# Reading substitutions in a minibinder for ureidoglycolate lyase

Target, ureidoglycolate lyase from Alphaproteobacteria: MKRLKIEPIEAEAFAPFGQLLPRLPPGAGRQELIEELQNDRASARPRLSIATTEPKALPLTAVKMERHVHSSQAFAPLDCAGYLVMVAPHGENGGPELEKIRAFHVPGDTGINYKAATWHHPLTPLERIGRFAILTFVDGTSGDEEWADLPEPVLIEE

Starting minibinder, 75 residues: RPRRSSSTPAGRAYDERIVASLREILSEGDADRQIRIGEQILEAVAEYGSEDLIRRLEQILAEFKARVAARKARQ

Structure prediction before any mutation:
Amino acid sequence: MKRLKIEPIEAEAFAPFGQLLPRLPPGAGRQELIEELQNDRASARPRLSIATTEPKALPLTAVKMERHVHSSQAFAPLDCAGYLVMVAPHGENGGPELEKIRAFHVPGDTGINYKAATWHHPLTPLERIGRFAILTFVDGTSGDEEWADLPEPVLIEE
Amino acid sequence: RPRRSSSTPAGRAYDERIVASLREILSEGDADRQIRIGEQILEAVAEYGSEDLIRRLEQILAEFKARVAARKARQ
Repeated sequence: MKRLKIEPIEAEAFAPFGQLLPRLPPGAGRQELIEELQNDRASARPRLSIATTEPKALPLTAVKMERHVHSSQAFAPLDCAGYLVMVAPHGENGGPELEKIRAFHVPGDTGINYKAATWHHPLTPLERIGRFAILTFVDGTSGDEEWADLPEPVLIEE
Repeated sequence: RPRRSSSTPAGRAYDERIVASLREILSEGDADRQIRIGEQILEAVAEYGSEDLIRRLEQILAEFKARVAARKARQ
């Protein structure tokens, strides 16, 4: 069984997987994602939705990961204490690379944007119910969503 | 999603890794934490694992819980 200690998220460590959406101080302007949002299918349209998600507790056992092959996916917390982000680069078979999995704690005032095709764990608020605005791109089919079994369970710990 | 087959070499190798992971967790640590993690593994496998794998994990976890109960009864 692979064991991961959850670590504070940092932009450099997350950069292979996407971008952080930090809380900007007043007067700092805005962060633009024009170049970072990906919609690789002509048939797909923007989907903005609001999710209310039950929390999970650590330690947490993960057995699978998912990805959106043709779309970026942005999460902006509306009300959240913090959340788990688990990500992996592509391995030799195209699935998640077990030896390079990272597990991050994201503060409740910080969003993320996953690059298209990034292997990740489903949205997982910690401590209490999380509420998120989610922006992605959909075409009414299931063709963008993939998931893969992990080669062995991953235990994510404090 | 379809249940994973355990009849191929890859399917058998996967099953053995899951069993080994459960035995590793149960080999050391706090009993309540070990049972919690063991139940998480079983729940996850129950969604897609072969019936044989599920039965093996159920047996291993049940035997562990029985040992914990016997130890507590002697205290």

The site spans target strands bearing Thr61, Lys64, Asp149, Leu155 and Glu157, and loops bearing Met1, Pro59, Val63, Pro151 and Pro153. The binder meets this mix of nonpolar and charged groups with two helices and nearby loops. All structures here are computed, and the binding outcomes come from assessing those models rather than from measurement.

Each mutant carries substitutions in the binder and is compared with the parent, the best design so far.

## Ile37Leu/Gln40Tyr/Tyr48Phe

Would swapping the parent for this mutant improve predicted binding?

Prediction: No, a setback.

In the parent, Ile37 rests against target Pro59 and Leu155, Gln40 hydrogen-bonds to target Pro59 and Thr61, and Tyr48 lies against target Val63 and Asp149. The mutant cannot be placed reliably. A bulky Tyr40 may crowd the site, though its effect is not isolated. The starting design remains the parent.

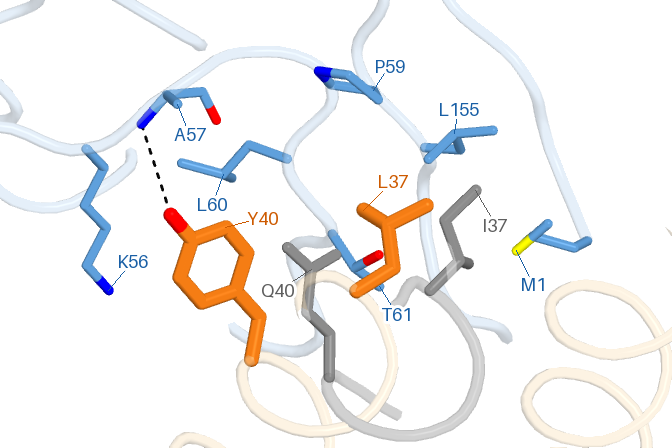
Gln40Tyr and Ile37Leu near target Pro59, Thr61 and Leu155, with old side chains gray, new ones orange and target residues blue. Only one of the repeated predictions is pictured each time, with dashes for its possible hydrogen bonds; the text goes by what most predictions agree on, which may be fewer bonds.

## Glu24Leu/Ala44Phe/Glu47Tyr

Relative to the parent, is this mutant expected to bind more tightly or more loosely?

Prediction: More loosely.

The substitutions remove the carboxylates that bind the target's Met1 backbone and Lys64 side chain, and put a large ring where Ala44 meets target Val63. No dependable pose emerges; lost polar contacts and crowding are both plausible causes.

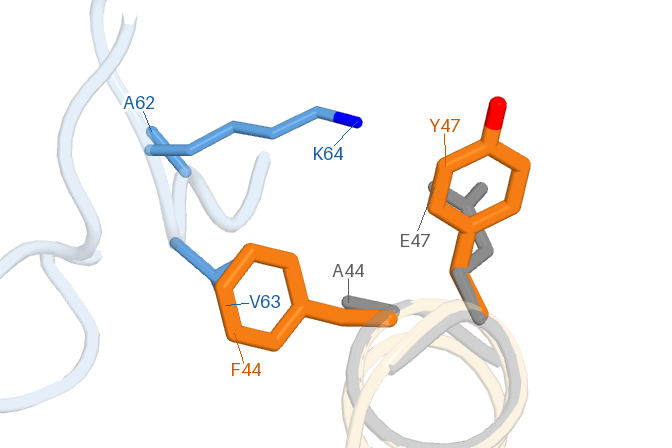
Ala44Phe and Glu47Tyr, overlaid on the parent's pose, beside target Val63 and Lys64.

## Arg17Ile/Ile18Glu/Arg33Lys

Is this combination predicted to be affinity-enhancing, affinity-reducing or affinity-neutral?

Prediction: Affinity-reducing.

Isoleucine cannot reproduce Arg17's hydrogen bond to the target's Pro151 backbone, and glutamate brings charge where Ile18 touches target Pro153. Lysine could preserve Arg33's salt bridge with target Glu157, but the mutant's placement is too uncertain to tell.

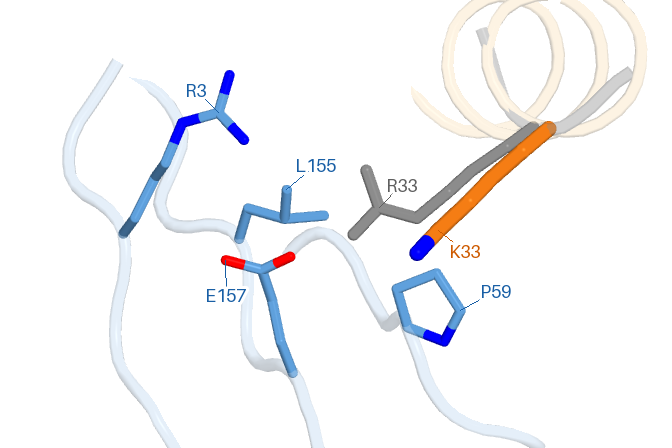
Arg33Lys, overlaid on the parent's pose, near target Arg3 and Glu157.

## Ile18Lys

Is modelled affinity lower or higher after Ile18Lys?

Prediction: Neither; essentially the same.

Ile18 lies against target Pro153, whereas Lys18 hydrogen-bonds to the target's Pro59 backbone with the binder in a different pose. The tie therefore does not show that the original contact tolerates a charge. The parent stays.

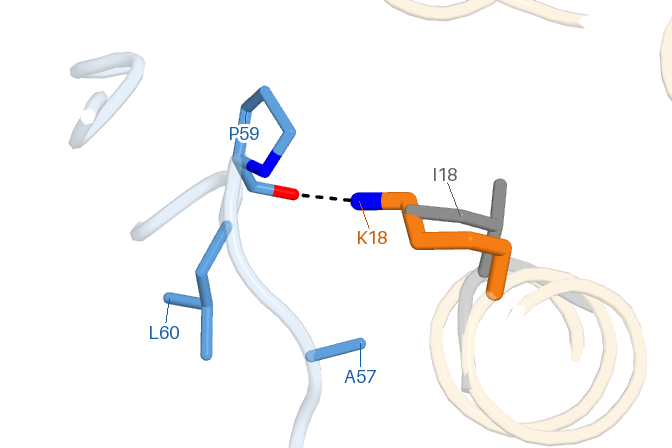
Ile18Lys near target Ala57, Pro59 and Leu60, with the parent overlaid on the mutant's pose.

## Tyr14Leu/Glu24Trp/Arg36Met

Plainly, do these substitutions help or harm predicted binding?

Prediction: They harm it.

The parent's Tyr14 only grazes target Leu150 and Pro151, while Glu24 and Arg36 hydrogen-bond to the target backbone at Met1 and Pro59. The mutant has no convincing placement, suggesting that greasier side chains do not repay the loss of those bonds.

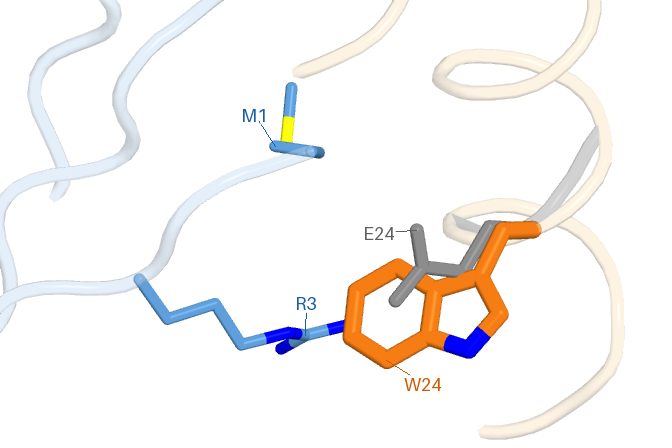
Glu24Trp, overlaid on the parent's pose, beside target Met1 and Arg3.

## Arg17Val/Ile18Arg/Glu24Tyr

Would we expect better binding from this mutant than from the parent?

Prediction: No, a step back.

Arg17 and Glu24 both hydrogen-bond to the target backbone in the parent, and Ile18 offers target Pro153 a nonpolar partner. Changing the chemistry of all three may unseat the first helix, although no reliable pose shows how.

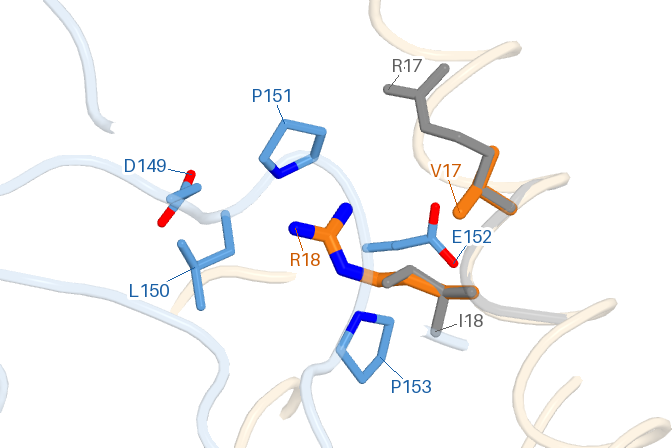
Arg17Val and Ile18Arg, overlaid on the parent's pose, near target Pro151, Glu152 and Pro153.

## Arg1Phe/Ile37Tyr/Tyr48Glu

Is this mutant modelled as a tighter or a looser binder than the parent?

Prediction: Looser.

Target Asp149 forms a salt bridge with binder Arg1 and touches binder Tyr48. The mutant removes that positive partner and introduces a potentially repulsive negative one, while Tyr37 may be too large beside target Pro59 and Leu155. Without a trustworthy pose, these remain inferences.

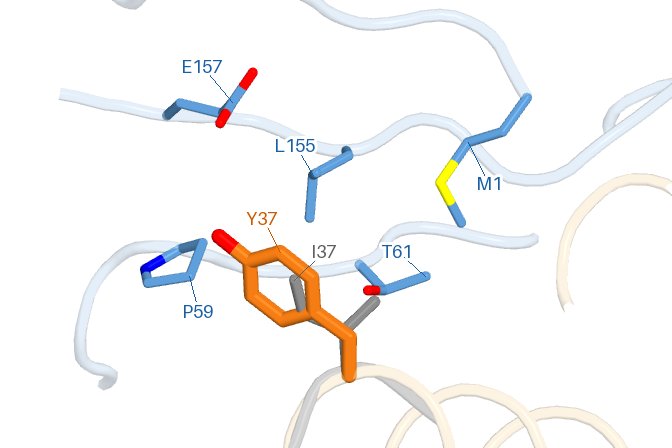
Ile37Tyr, overlaid on the parent's pose, near target Pro59, Thr61 and Leu155.

## Leu26Asp/Arg33Leu/Ile41Phe

Does this set enhance computed affinity, reduce it or leave it alone?

Prediction: It reduces it.

In the parent, Leu26 has no steady target contact, Arg33 pairs with target Glu157, and Ile41 touches target Met1. Leucine cannot keep the salt bridge, and Asp26 might destabilise the binder's own helix. The mutant's position is unresolved, and no single substitution can be blamed.

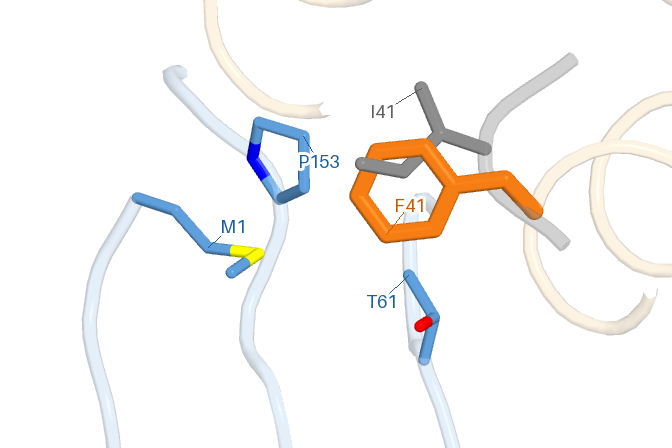
Ile41Phe beside target Met1, Thr61 and Pro153.

## Arg4His

Is predicted binding lower or higher after Arg4His?

Prediction: Neither; about the same.

Arg4 forms a salt bridge with target Asp149, which the shorter, mostly uncharged histidine only brushes. This loop contact therefore seems to contribute little. The substitution is not carried forward.

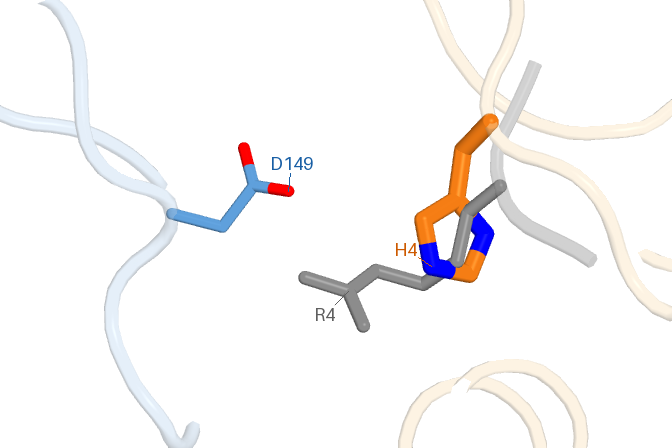
Arg4His beside target Asp149.

## Arg4His/Ile37Thr/Ala44Gly

Does this trio help or harm binding in the model?

Prediction: It harms it.

Because Arg4His alone is neutral, suspicion falls on its companions. Threonine offers less nonpolar surface than Ile37 to target Pro59 and Leu155. Glycine removes Ala44's methyl group from beside target Val63 and tends to weaken helices. The mutant finds no clear pose.

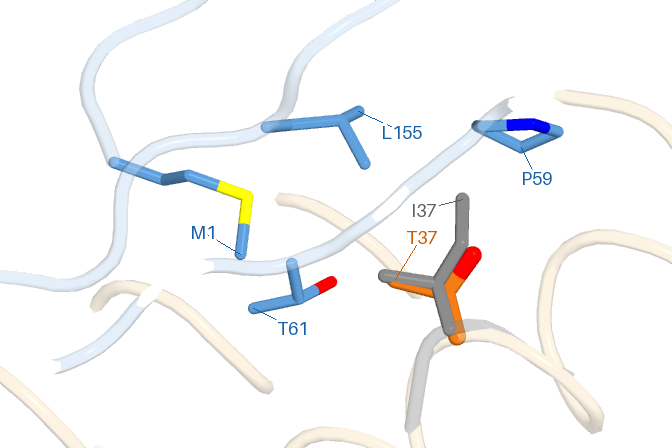
Ile37Thr, overlaid on the parent's pose, near target Pro59 and Leu155.

## Arg1Lys/Arg33Leu/Ile41Val

Would replacing the parent with this mutant improve expected affinity?

Prediction: No, a setback.

Lys1 keeps the charge that pairs with target Asp149, but Leu33 cannot pair with target Glu157, and Val41 has less reach toward target Met1. Placement is again uncertain. Both mutants containing Arg33Leu fare worse, which suggests, without proving, that its salt bridge matters.

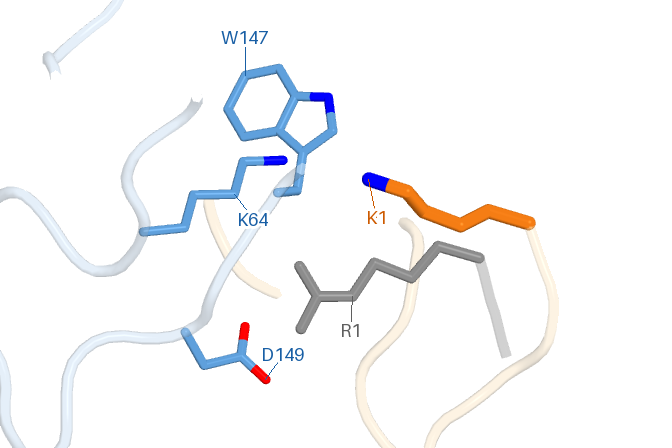
Arg1Lys near target Lys64, Trp147 and Asp149.

## Tyr48Trp

Relative to the parent, is Tyr48Trp predicted to bind more tightly or more loosely?

Prediction: Neither; it roughly matches the parent.

Tyr48 contacts target Val63 and Asp149, while tryptophan keeps only the Val63 contact. A larger aromatic ring appears tolerated but brings no advantage, so tyrosine stays.

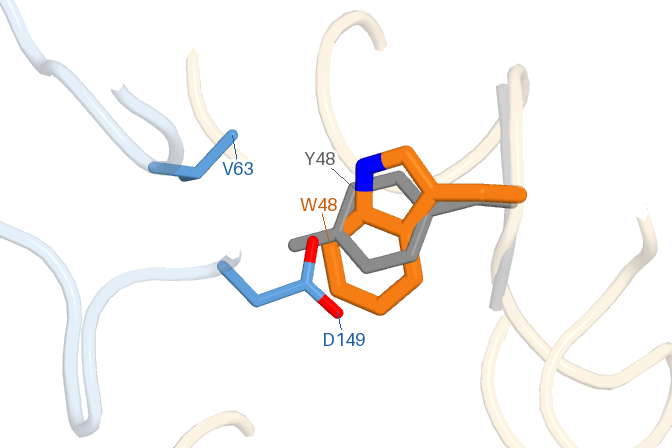
Tyr48Trp beside target Val63 and Asp149.

## Ile18Thr/Glu47Arg/Tyr48Thr

Would the model class this mutant as affinity-enhancing, affinity-reducing or affinity-neutral?

Prediction: Affinity-reducing.

The threonines shrink side chains that cover target Pro153 and Val63, and Arg47 reverses the charge that pairs with target Lys64. Poorer packing and repulsion could both contribute, but there is no credible pose to inspect.

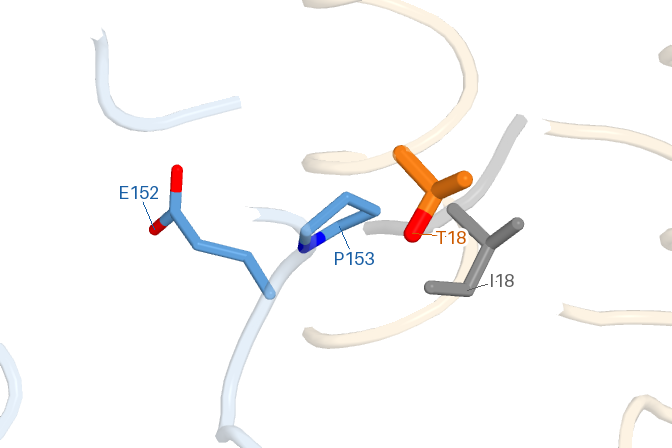
Ile18Thr near target Glu152 and Pro153.

## Ser21Asp/Arg33Gln/Glu47Trp

Is computed affinity lower or higher after these substitutions?

Prediction: Lower.

Ser21 sits against target Met1 and Pro153, a nonpolar setting where aspartate's charge is probably costly. The other substitutions remove the charges that pair with target Glu157 and Lys64. How the mutant would dock is unclear.

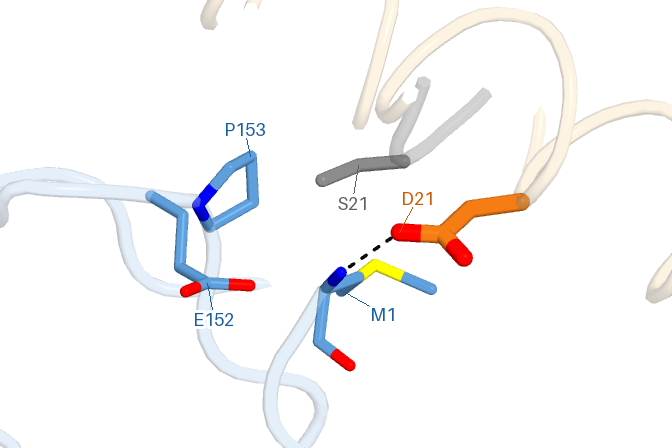
Ser21Asp near target Met1, Glu152 and Pro153.

## Gln40Ser

Plainly, does Gln40Ser help or harm predicted binding?

Prediction: It helps, by a large margin.

Gln40 hydrogen-bonds to the target backbone at Pro59 and Thr61, and to the Thr61 side chain. Serine keeps only the side-chain bond and nestles against target Leu60. Elsewhere, binder Tyr14 gains a hydrogen bond to the target's Val63 backbone and contact with its Asp149, and binder Glu43 pairs with target Lys56. Binder Glu24 and Glu47 lose their bonds to target Met1 and Lys64.

The shorter side chain may let the helices settle more favorably, so overall fit can outweigh one residue's hydrogen bonds. This mutant becomes the parent.

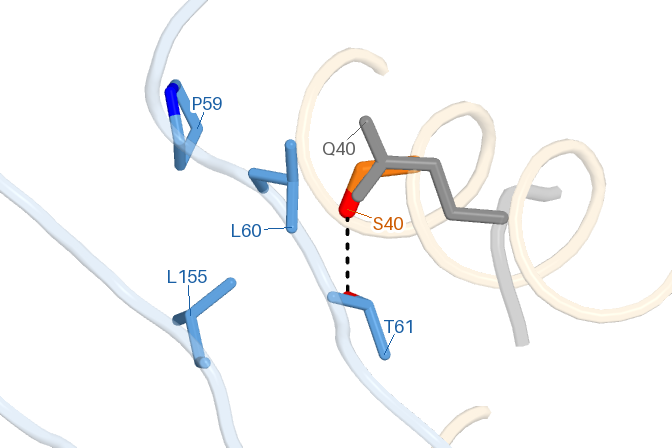
Gln40Ser beside target Pro59, Leu60 and Thr61.

## Ile25Ser/Ala31Pro/Ile41Phe

Would swapping the new parent for this mutant improve modelled binding?

Prediction: Yes, an improvement.

Phe41 keeps isoleucine's contacts with target Met1 and Thr61 and also reaches target Pro153. Ser25 only skims target Met1, where Ile25 made firm contact, and position 31 has no steady target contact before or after. Binder Arg1 loses contact with target Trp147, and binder Glu43 its salt bridge with target Lys56.

The ring plausibly covers this largely nonpolar patch better, but it is never tested alone, and it also appears in the unfavorable Leu26Asp/Arg33Leu/Ile41Phe mutant. All three new substitutions join Ser40 in the parent.

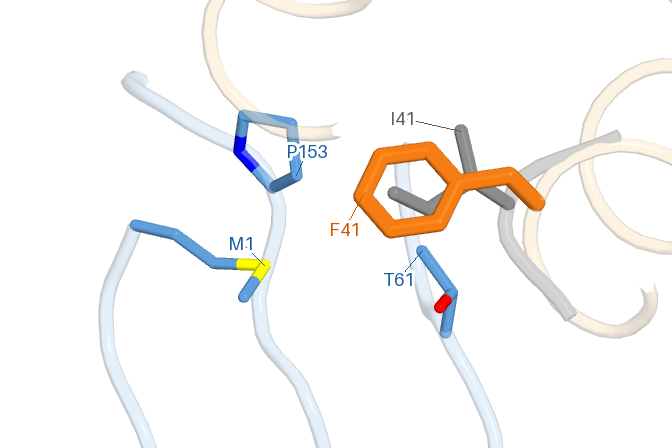
Ile41Phe with target Met1, Thr61 and Pro153.

## Ile18Met

Is Ile18Met expected to be a tighter or a looser binder than the parent?

Prediction: Looser.

In this parent Ile18 rests on target Val63; methionine touches target Pro153 instead. Binder Tyr14 loses its packing against target Val63 and its hydrogen bonds to the target backbone at Val63 and Leu150. New contacts from binder Arg1, Ser40 and Glu43 apparently do not compensate. Branched isoleucine may help hold Tyr14 in position, and it stays.

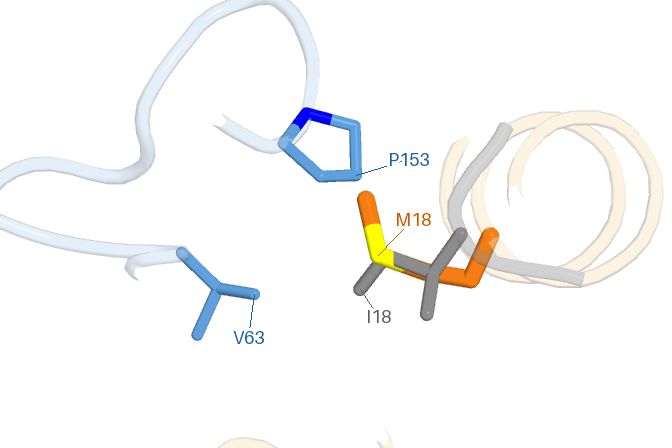
Ile18Met near target Val63 and Pro153.

## Tyr14Phe/Ile18Ala/Ser40Ala

Is this combination predicted to be affinity-enhancing, affinity-reducing or affinity-neutral?

Prediction: Strongly affinity-reducing.

Phenylalanine lacks the hydroxyl with which Tyr14 can bond to the target backbone at Val63 and Leu150. Ala40 likewise lacks serine's hydroxyl for target Thr61, and Ala18 offers less surface to target Val63. No reliable pose remains. These contacts seem important together, though their shares cannot be separated, and the parent is kept.

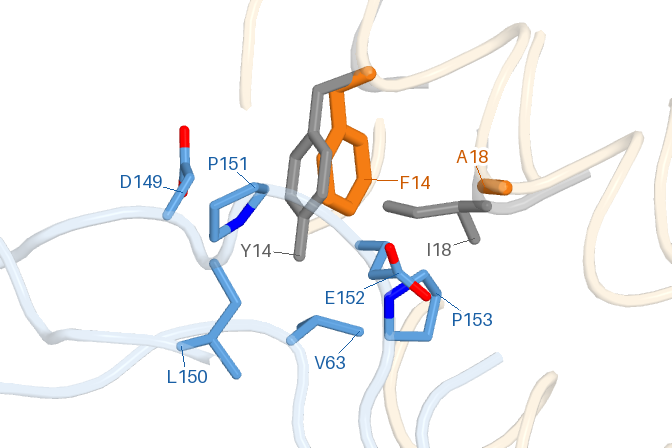
Tyr14Phe and Ile18Ala near target Val63, Asp149, Leu150 and Pro153.

## What this target wants from a binder

The best design carries Ile25Ser/Ala31Pro/Gln40Ser/Ile41Phe. It is predicted to bind far better than the starting design, and its interface is modelled with confidence.

Final sequence: RPRRSSSTPAGRAYDERIVASLRESLSEGDPDRQIRIGESFLEAVAEYGSEDLIRRLEQILAEFKARVAARKARQ

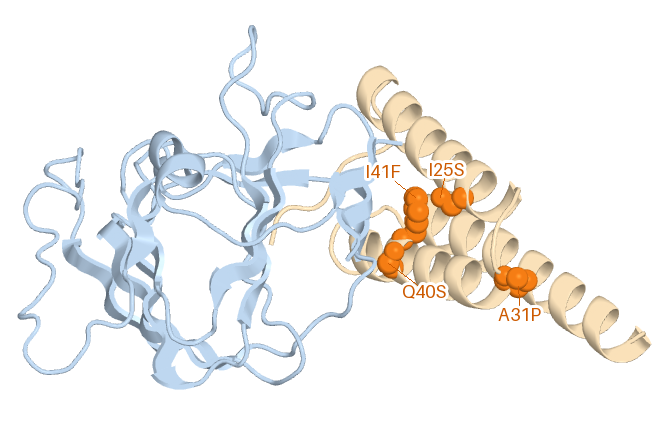
The final complex, with the target pale blue, the binder pale orange and side chains that differ from the start as orange spheres.

On the binder's first helix, the predictions favor Tyr14, hydrogen-bonded to the target backbone at Val63 and Leu150, with Ile18 against target Val63. Arg17 bonds to the target's Pro151 backbone, and small, uncharged Ser21 fits against target Met1 and Pro153.

On the second helix, they favor a small hydrogen-bonding residue at position 40 beside target Thr61; serine there is the only gain traced to a single substitution. Nonpolar side chains surround it: Ile37 on target Pro59 and Leu155, Phe41 on target Met1, Thr61 and Pro153, and compact Ala44 on target Thr61 and Val63. Arg33 supplies a positive partner for target Glu157.

The binder's loops seem more forgiving, accepting His4 or Trp48 in the starting design. The predictions disfavor methionine at 18 and, less certainly because the evidence comes from combined substitutions, bulky rings at 40 or 44, acidic residues at 18 or 21, loss of the positive charge at 33, and removal of the hydroxyls at 14 and 40.